Q: Which surface of the target does this binder cover?
A: The target is Rho-binding antiterminator from Cytophagales, and the binder is an 82-residue minibinder. It lies against one helix of the target, the loop just after it, and a strand. This patch mixes acidic side chains with small and greasy ones. Every structure here is a computed model, and whether a substitution helps, harms or leaves binding alone was likewise judged by computation, not measured.

Q: Here are the sequences, each numbered from its first residue.
Target: MNKAKPYNPINCSLYDYLEAWAVTQTPCKVTYLDAQNKEAYFTKTIVDLYIKDKVEYVKWNDGSSLRLDQLIEINGVRFWGMTC
Starting binder, the first parent sequence: SLNVMSEARITQIVIEIRRKLKKYLKAGVLTRKEILEIVYEEIVAEEDFSEEEREVIAELTEAAYNYVVRNMRKKGWRIPNQ
What holds them together at the outset?
A: In the model, two binder helices do the work. From helix 1, Glu7 packs against the target's Thr26, Thr11 against Tyr17, Val14 against Ala20 and Val23, and Ile15 against Asp16, while Arg18 forms salt bridges with Asp16 and Glu19. From helix 3, Ala64 and Tyr67 cover Val23, Tyr67 also reaches Glu19 and Ala22, and Lys74 pairs with Asp48 on the strand.

Q: I'm tempted to drop glutamine in place of Asn71, on helix 3, from the panel. Would that mean missing a better binder?
A: Yes, keep it; it is predicted to bind far better, and it becomes the parent sequence. Asn71 only grazes the target's Glu19 and Leu49. Gln71 hydrogen-bonds to Asp48, and the binder's Tyr67 gains a hydrogen bond to Glu19. The likely reason is length: glutamine carries the same amide on a longer side chain.

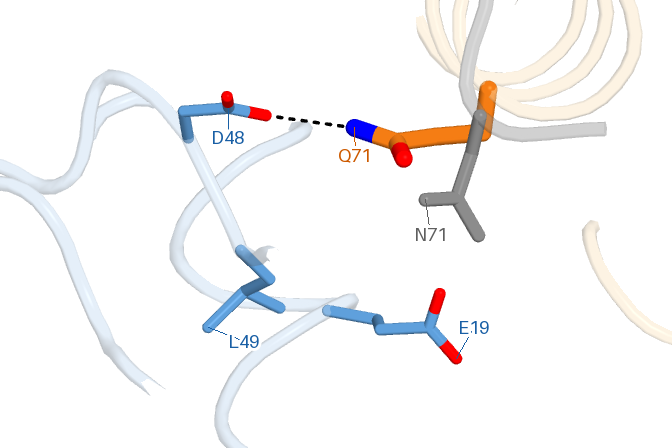
Glutamine in place of Asn71, with the old side chain gray, the new one orange, and the target's Glu19, Asp48 and Leu49 blue. Each close-up shows one of several predicted models, with close polar atoms joined by dashes; the discussion ignores those that don't recur across predictions.

Q: Could you give me your verdict on histidine in place of Lys74, near the end of helix 3: a help, a hindrance, or neither?
A: A hindrance, and a large one by prediction; the parent sequence stays. Lys74 has a salt bridge with the target's Asp48 and a hydrogen bond to the backbone of Leu49. His74 merely grazes Asp48, though Gln71 picks up a hydrogen bond to that same backbone. The contacts weaken, but they don't fully account for so steep a drop.

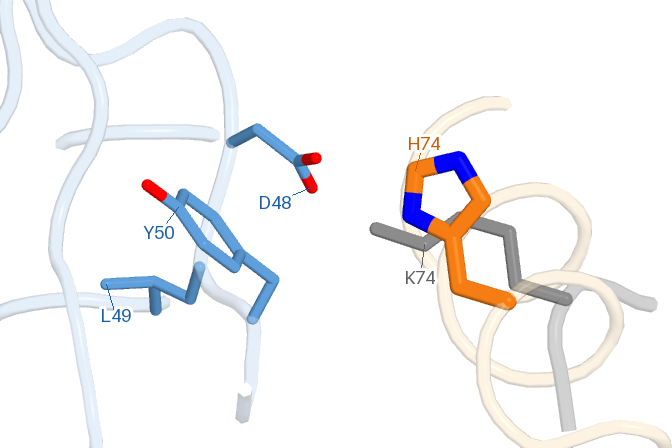
Histidine in place of Lys74, near the target's Asp48, Leu49 and Tyr50.

Q: Is binding diminished in the variant with glycine in place of Ala63 and leucine in place of Arg70, both on helix 3?
A: Yes, the prediction is a severe loss, so the parent sequence is kept. Ala63 lightly touches the target's Val23, and Arg70 lightly touches Val47. The variant has no reliable modelled placement, so its new contacts can't be read. Nor can the harm be assigned to either substitution, as they were made together.

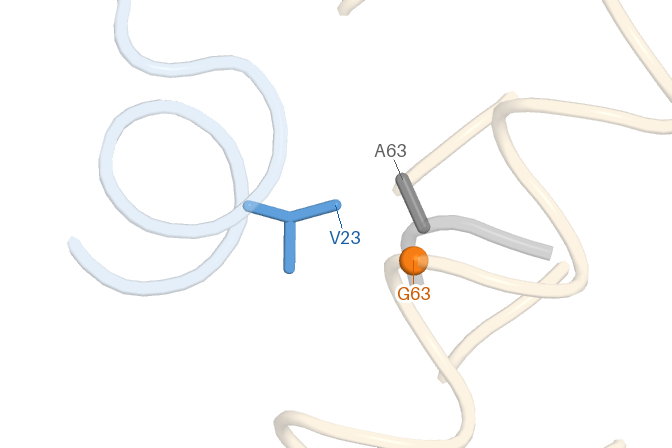
Glycine in place of Ala63, near the target's Val23.

Q: I'm tempted to drop isoleucine in place of Thr11, on helix 1. Would that mean missing a better binder?
A: No, it is expected to bind about the same, and the parent sequence carries on. Thr11 packs on the target's Tyr17; Ile11 keeps that contact and adds Ala20 and Trp21. More greasy contact looks favorable on paper, yet the prediction shows no clear benefit, and the contacts don't say why.

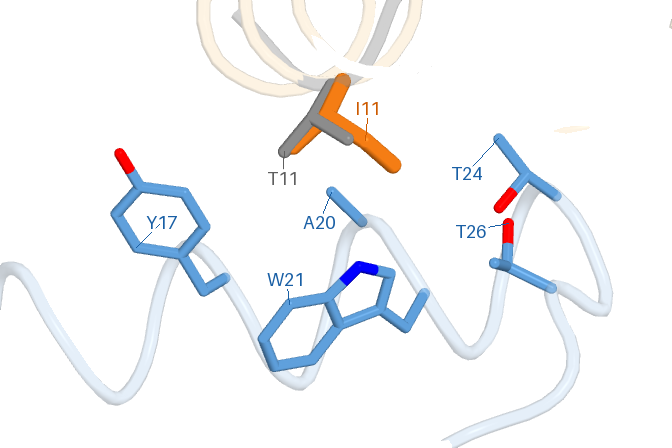
Isoleucine in place of Thr11, among the target's Tyr17, Ala20, Trp21, Thr24 and Thr26.

Q: What is your verdict on valine in place of Thr61 together with tryptophan in place of Tyr67, both on helix 3: a help, a hindrance, or neither?
A: A help, by prediction, and the pair enters the parent sequence. Residue 61 has no steady contact with the target before or after. Tyr67 hydrogen-bonds to Glu19 and packs on Glu19, Ala22 and Val23. Trp67 keeps the hydrogen bond and the packing on Ala22 and Val23, and extends to Asp48 and Leu49, while the binder's Arg70 gains a hydrogen bond to the backbone of Val47. Tryptophan's larger aromatic surface probably contributes, but the two substitutions were not tested apart.

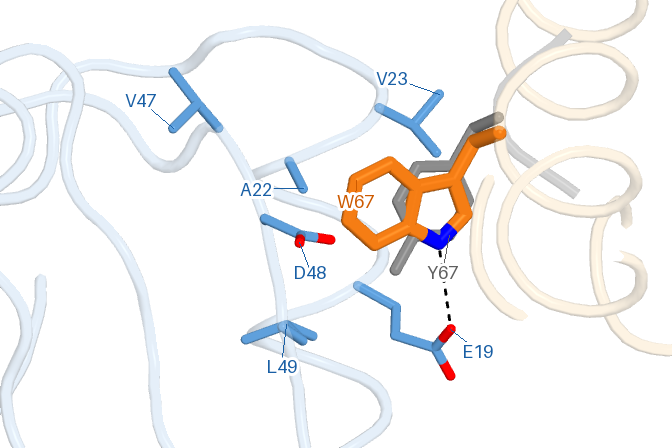
Tryptophan in place of Tyr67, among the target's Glu19, Ala22, Val23, Val47, Asp48 and Leu49.

Q: Is binding to the target diminished with leucine in place of Ala63, on helix 3?
A: No, it is predicted to be essentially undiminished, though not improved, so the parent sequence is unchanged. Ala63 lightly touches the target's Val23, and so does Leu63. The bigger side chain appears to gain little there, which fits the flat result.

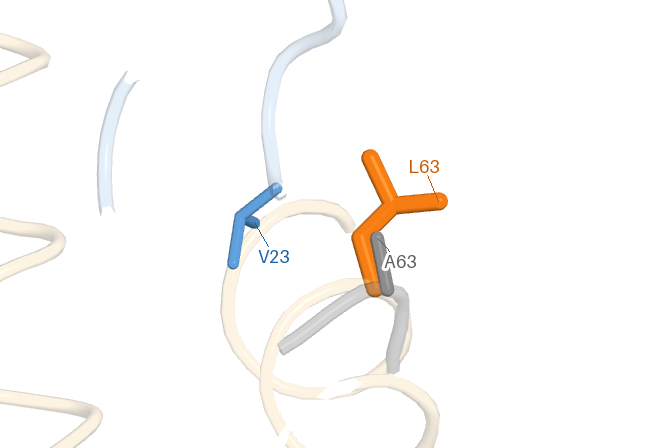
Leucine in place of Ala63, near the target's Val23.

Q: I'm tempted to drop tyrosine in place of Ala64, on helix 3. Would that mean missing a better binder?
A: No, drop it; predicted binding falls sharply, and the parent sequence stands. Ala64 packs on the target's Val23. Tyr64 keeps that contact and adds packing and a hydrogen bond to Glu19, but helix 1 pays: Glu7 loses Thr26, Gln12 its hydrogen bond to Tyr17, and Val14 its packing on Val23. The bulk of tyrosine probably disturbs the neighboring fit.

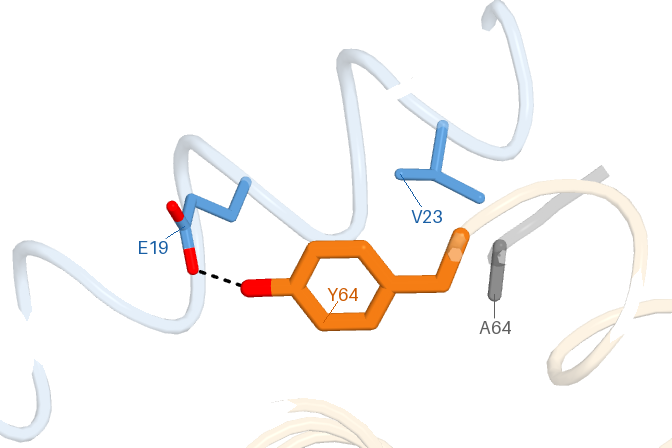
Tyrosine in place of Ala64, near the target's Glu19 and Val23.

Q: Your verdict on valine in place of Ile15, on helix 1, with histidine in place of Ala64, on helix 3: a help, a hindrance, or neither?
A: A hindrance, with a large predicted loss; the parent sequence remains. Ile15 packs on the target's Asp16 and Ala64 on Val23. With both replaced, the model gives no trustworthy placement, so there are no new contacts to interpret. The pair leaves open which substitution does the damage.

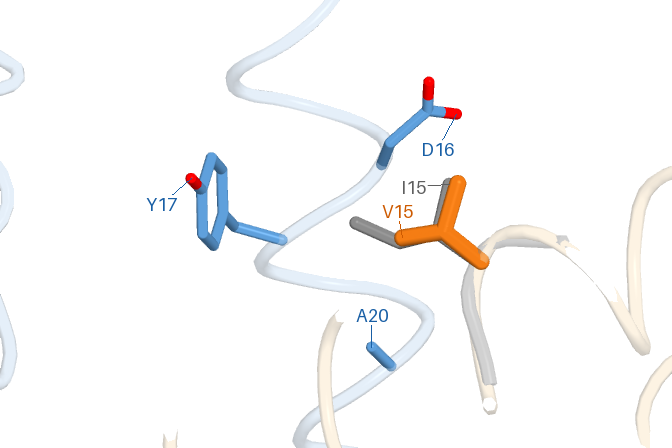
Valine in place of Ile15, laid onto the earlier design's pose, near the target's Asp16, Tyr17 and Ala20.

Q: Is binding diminished by leucine in place of Gln71, on helix 3?
A: Yes, it is predicted to be weaker, and the parent sequence is retained. Gln71 hydrogen-bonds to the target's Asp48. Leu71 packs on Glu19 and Leu49 instead, while Trp67 gains Val47 but loses its hydrogen bond to Glu19 and its packing on Leu49. Leucine cannot hydrogen-bond through its side chain, a plausible handicap beside an acidic residue.

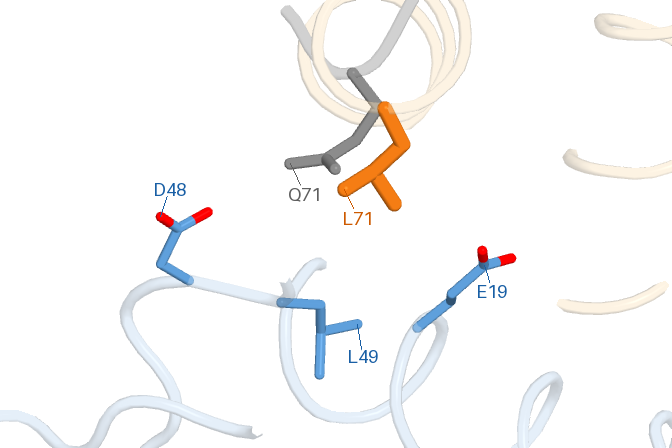
Leucine in place of Gln71, near the target's Glu19, Asp48 and Leu49.

Q: I'm tempted to drop isoleucine in place of Val14, on helix 1, with arginine in place of Trp67, on helix 3. Would that mean missing a better binder?
A: No, drop it; binding is predicted to decline greatly, and the parent sequence holds. Ile14 packs on the target's Ala20 and Val23 just as Val14 does. Arg67 forms a salt bridge with Glu19 and a hydrogen bond to the backbone of Leu49, but gives up Trp67's broad packing. The whole pose shifts: Glu7 and Ile10 reach Thr24, while Gln12 loses Tyr17, Arg18 loses Glu19 and Ala64 loses Val23. Losing the aromatic surface may matter, though the paired substitutions prevent a firm assignment.

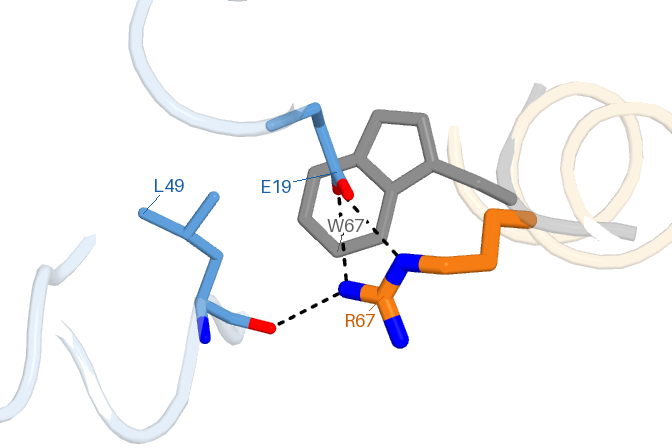
Arginine in place of Trp67, with the old binder laid onto the new pose, near the target's Glu19 and Leu49.

Q: Your verdict on arginine in place of Gln12 and tyrosine in place of Arg18, both on helix 1: a help, a hindrance, or neither?
A: A hindrance, and the predicted drop is large; the parent sequence persists. Gln12 hydrogen-bonds to the target's Tyr17, whereas Arg12 finds no steady contact. Arg18 has salt bridges with Asp16 and Glu19; Tyr18 keeps only packing on Glu19. Contacts disappear at both positions, and this trial cannot separate their effects.

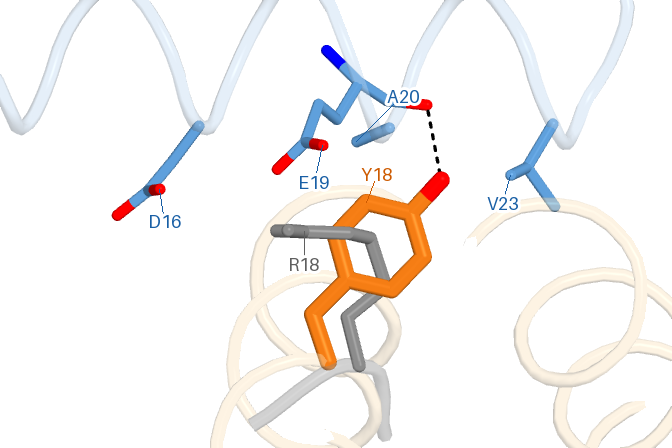
Tyrosine in place of Arg18, near the target's Asp16, Glu19, Ala20 and Val23.

Q: Is binding diminished with tyrosine in place of Ile15, on helix 1, and isoleucine in place of Trp67, on helix 3?
A: Yes, heavily so by prediction, and the parent sequence stays. Ile15 packs on the target's Asp16; Trp67 hydrogen-bonds to Glu19 and covers Ala22, Val23, Asp48 and Leu49. No dependable pose emerges for the variant, so the replacement contacts are unknown. Isoleucine lacks tryptophan's aromatic breadth, but the blame can't be divided.

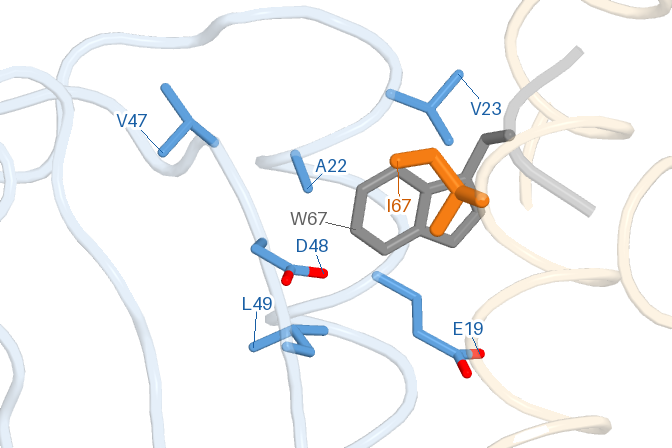
Isoleucine in place of Trp67, among the target's Glu19, Ala22, Val23, Val47, Asp48 and Leu49.

Q: I'm tempted to drop isoleucine in place of Arg18, on helix 1. Would that mean missing a better binder?
A: Yes, keep it; it is predicted to bind better, and it joins the parent sequence. Arg18 pairs with the target's Asp16 and Glu19 and packs on Glu19. Ile18 retains only the packing, but the binder's Lys22 now forms a salt bridge with Glu19, and Ile15 adds packing on Tyr17. Perhaps Lys22 makes up for part of the lost charge pairing.

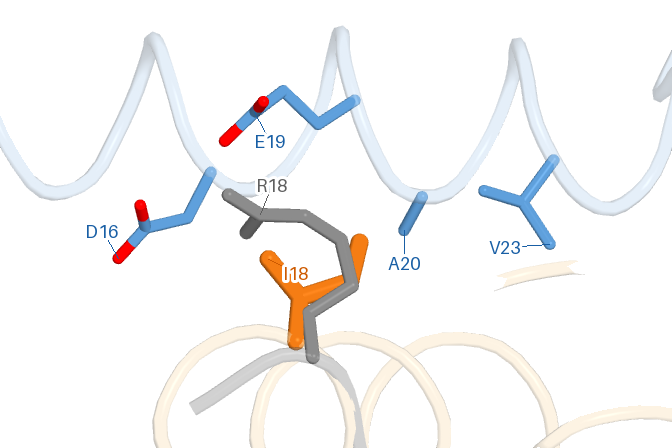
Isoleucine in place of Arg18, near the target's Asp16, Glu19, Ala20 and Val23.

Q: Your verdict on glutamate in place of Ile15, on helix 1: a help, a hindrance, or neither?
A: A hindrance, with a large predicted loss; the parent sequence is untouched. Ile15 packs on the target's Asp16 and Tyr17. Glu15 still packs on Asp16 but sets a like charge beside it, and Gln12's hydrogen bond to Tyr17 and Arg19's salt bridge with Asp16 both vanish. Repulsion between the two acids is the likely problem.

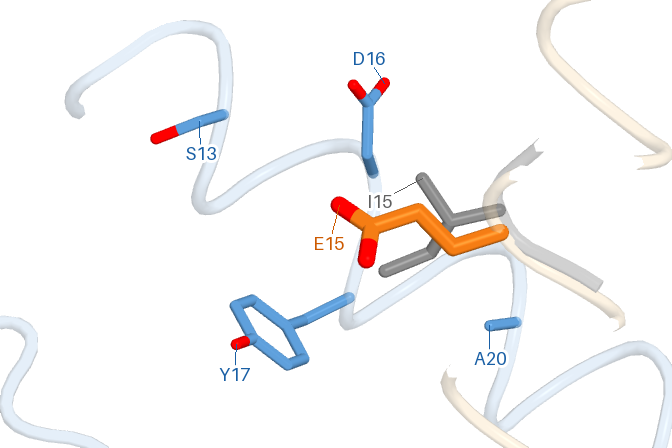
Glutamate in place of Ile15, near the target's Ser13, Asp16, Tyr17 and Ala20.

Q: Is binding diminished with leucine in place of Ile15, on helix 1, and valine in place of Ala63, on helix 3?
A: Yes, it is predicted to be weaker, so the parent sequence continues. Yet the contacts grow: Leu15 keeps the target's Asp16 and Tyr17 and adds Ala20, Val63 packs on Val23 where Ala63 only brushes it, and Val14 gains Thr24. The contacts don't explain the decline, and the two substitutions can't be told apart.

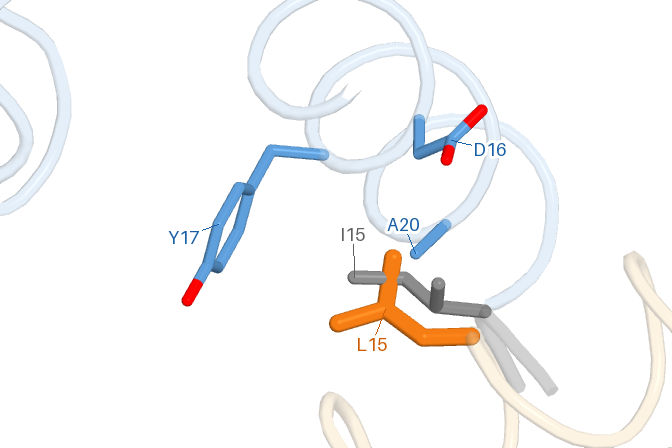
Leucine in place of Ile15, near the target's Asp16, Tyr17 and Ala20.

Q: I'm tempted to drop tyrosine in place of Arg19, on helix 1, with glutamate in place of Lys74, on helix 3. Would that mean missing a better binder?
A: No, it is predicted to bind about the same, and the parent sequence is kept. That is surprising. Arg19 loses its salt bridge with the target's Asp16, and Tyr19 finds no steady contact. Lys74 loses its salt bridge with Asp48 and its hydrogen bond to the backbone of Leu49, leaving Glu74 near a like charge. The contacts suggest harm that the prediction doesn't show.

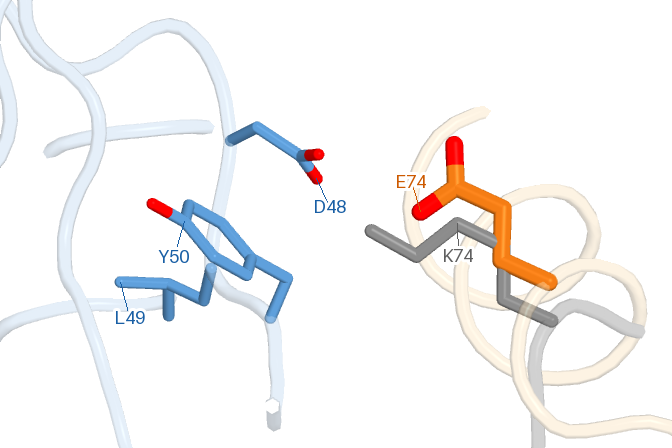
Glutamate in place of Lys74, near the target's Asp48, Leu49 and Tyr50.

Q: Your verdict on methionine in place of Ile18, on helix 1, and asparagine in place of Ala64, on helix 3: a help, a hindrance, or neither?
A: A hindrance, and a large one by prediction; the parent sequence stands. Met18 keeps Ile18's packing on the target's Glu19 and adds Ala20. Asn64 only skims Val23, where Ala64 packs, and Val14 loses Val23 too. A polar amide may suit that greasy spot poorly, though methionine's share is unknown.

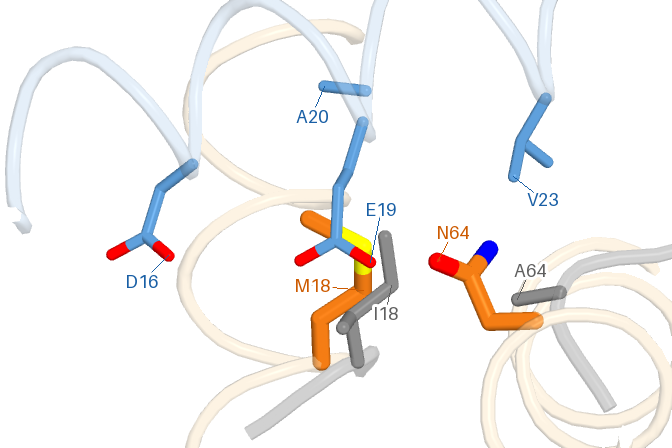
Methionine in place of Ile18 and asparagine in place of Ala64, near the target's Asp16, Glu19, Ala20 and Val23.

Q: Which sequence stands as the overall best?
A: It is the parent sequence carrying glutamine at 71, valine at 61, tryptophan at 67 and isoleucine at 18, predicted to bind far better than the starting binder.
Best design: SLNVMSEARITQIVIEIIRKLKKYLKAGVLTRKEILEIVYEEIVAEEDFSEEEREVIAELVEAAYNWVVRQMRKKGWRIPNQ

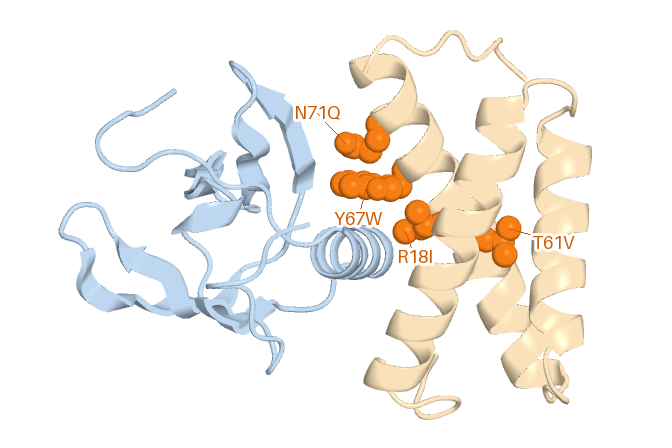
The whole complex, target pale blue and binder pale orange, with the side chains that differ from the start as orange spheres.

Q: So what does this target want from a binder?
A: The predictions favor a greasy helix 1 face and a helix 3 that combines aromatic surface with polar reach. At 71, glutamine is the clearest lesson: it reaches the target's Asp48, and both asparagine and leucine fare worse in single substitutions. At 67, a broad aromatic that also hydrogen-bonds to Glu19 looks best, although every change there came with another.

At 64, keep a small, nonpolar side chain against Val23: tyrosine alone is costly, and histidine and asparagine fail in pairs. At 15, keep isoleucine and avoid an acid beside Asp16; the other replacements also fare worse, but only in company. At 18, isoleucine is favored over arginine, with Lys22 serving Glu19.

Positions 11 and 63 tolerate a larger greasy residue without gain. Position 74 is unsettled: histidine alone is harmful, yet glutamate, paired with a change at 19, is neutral. Counting salt bridges is therefore a poor guide here, and so is counting contacts.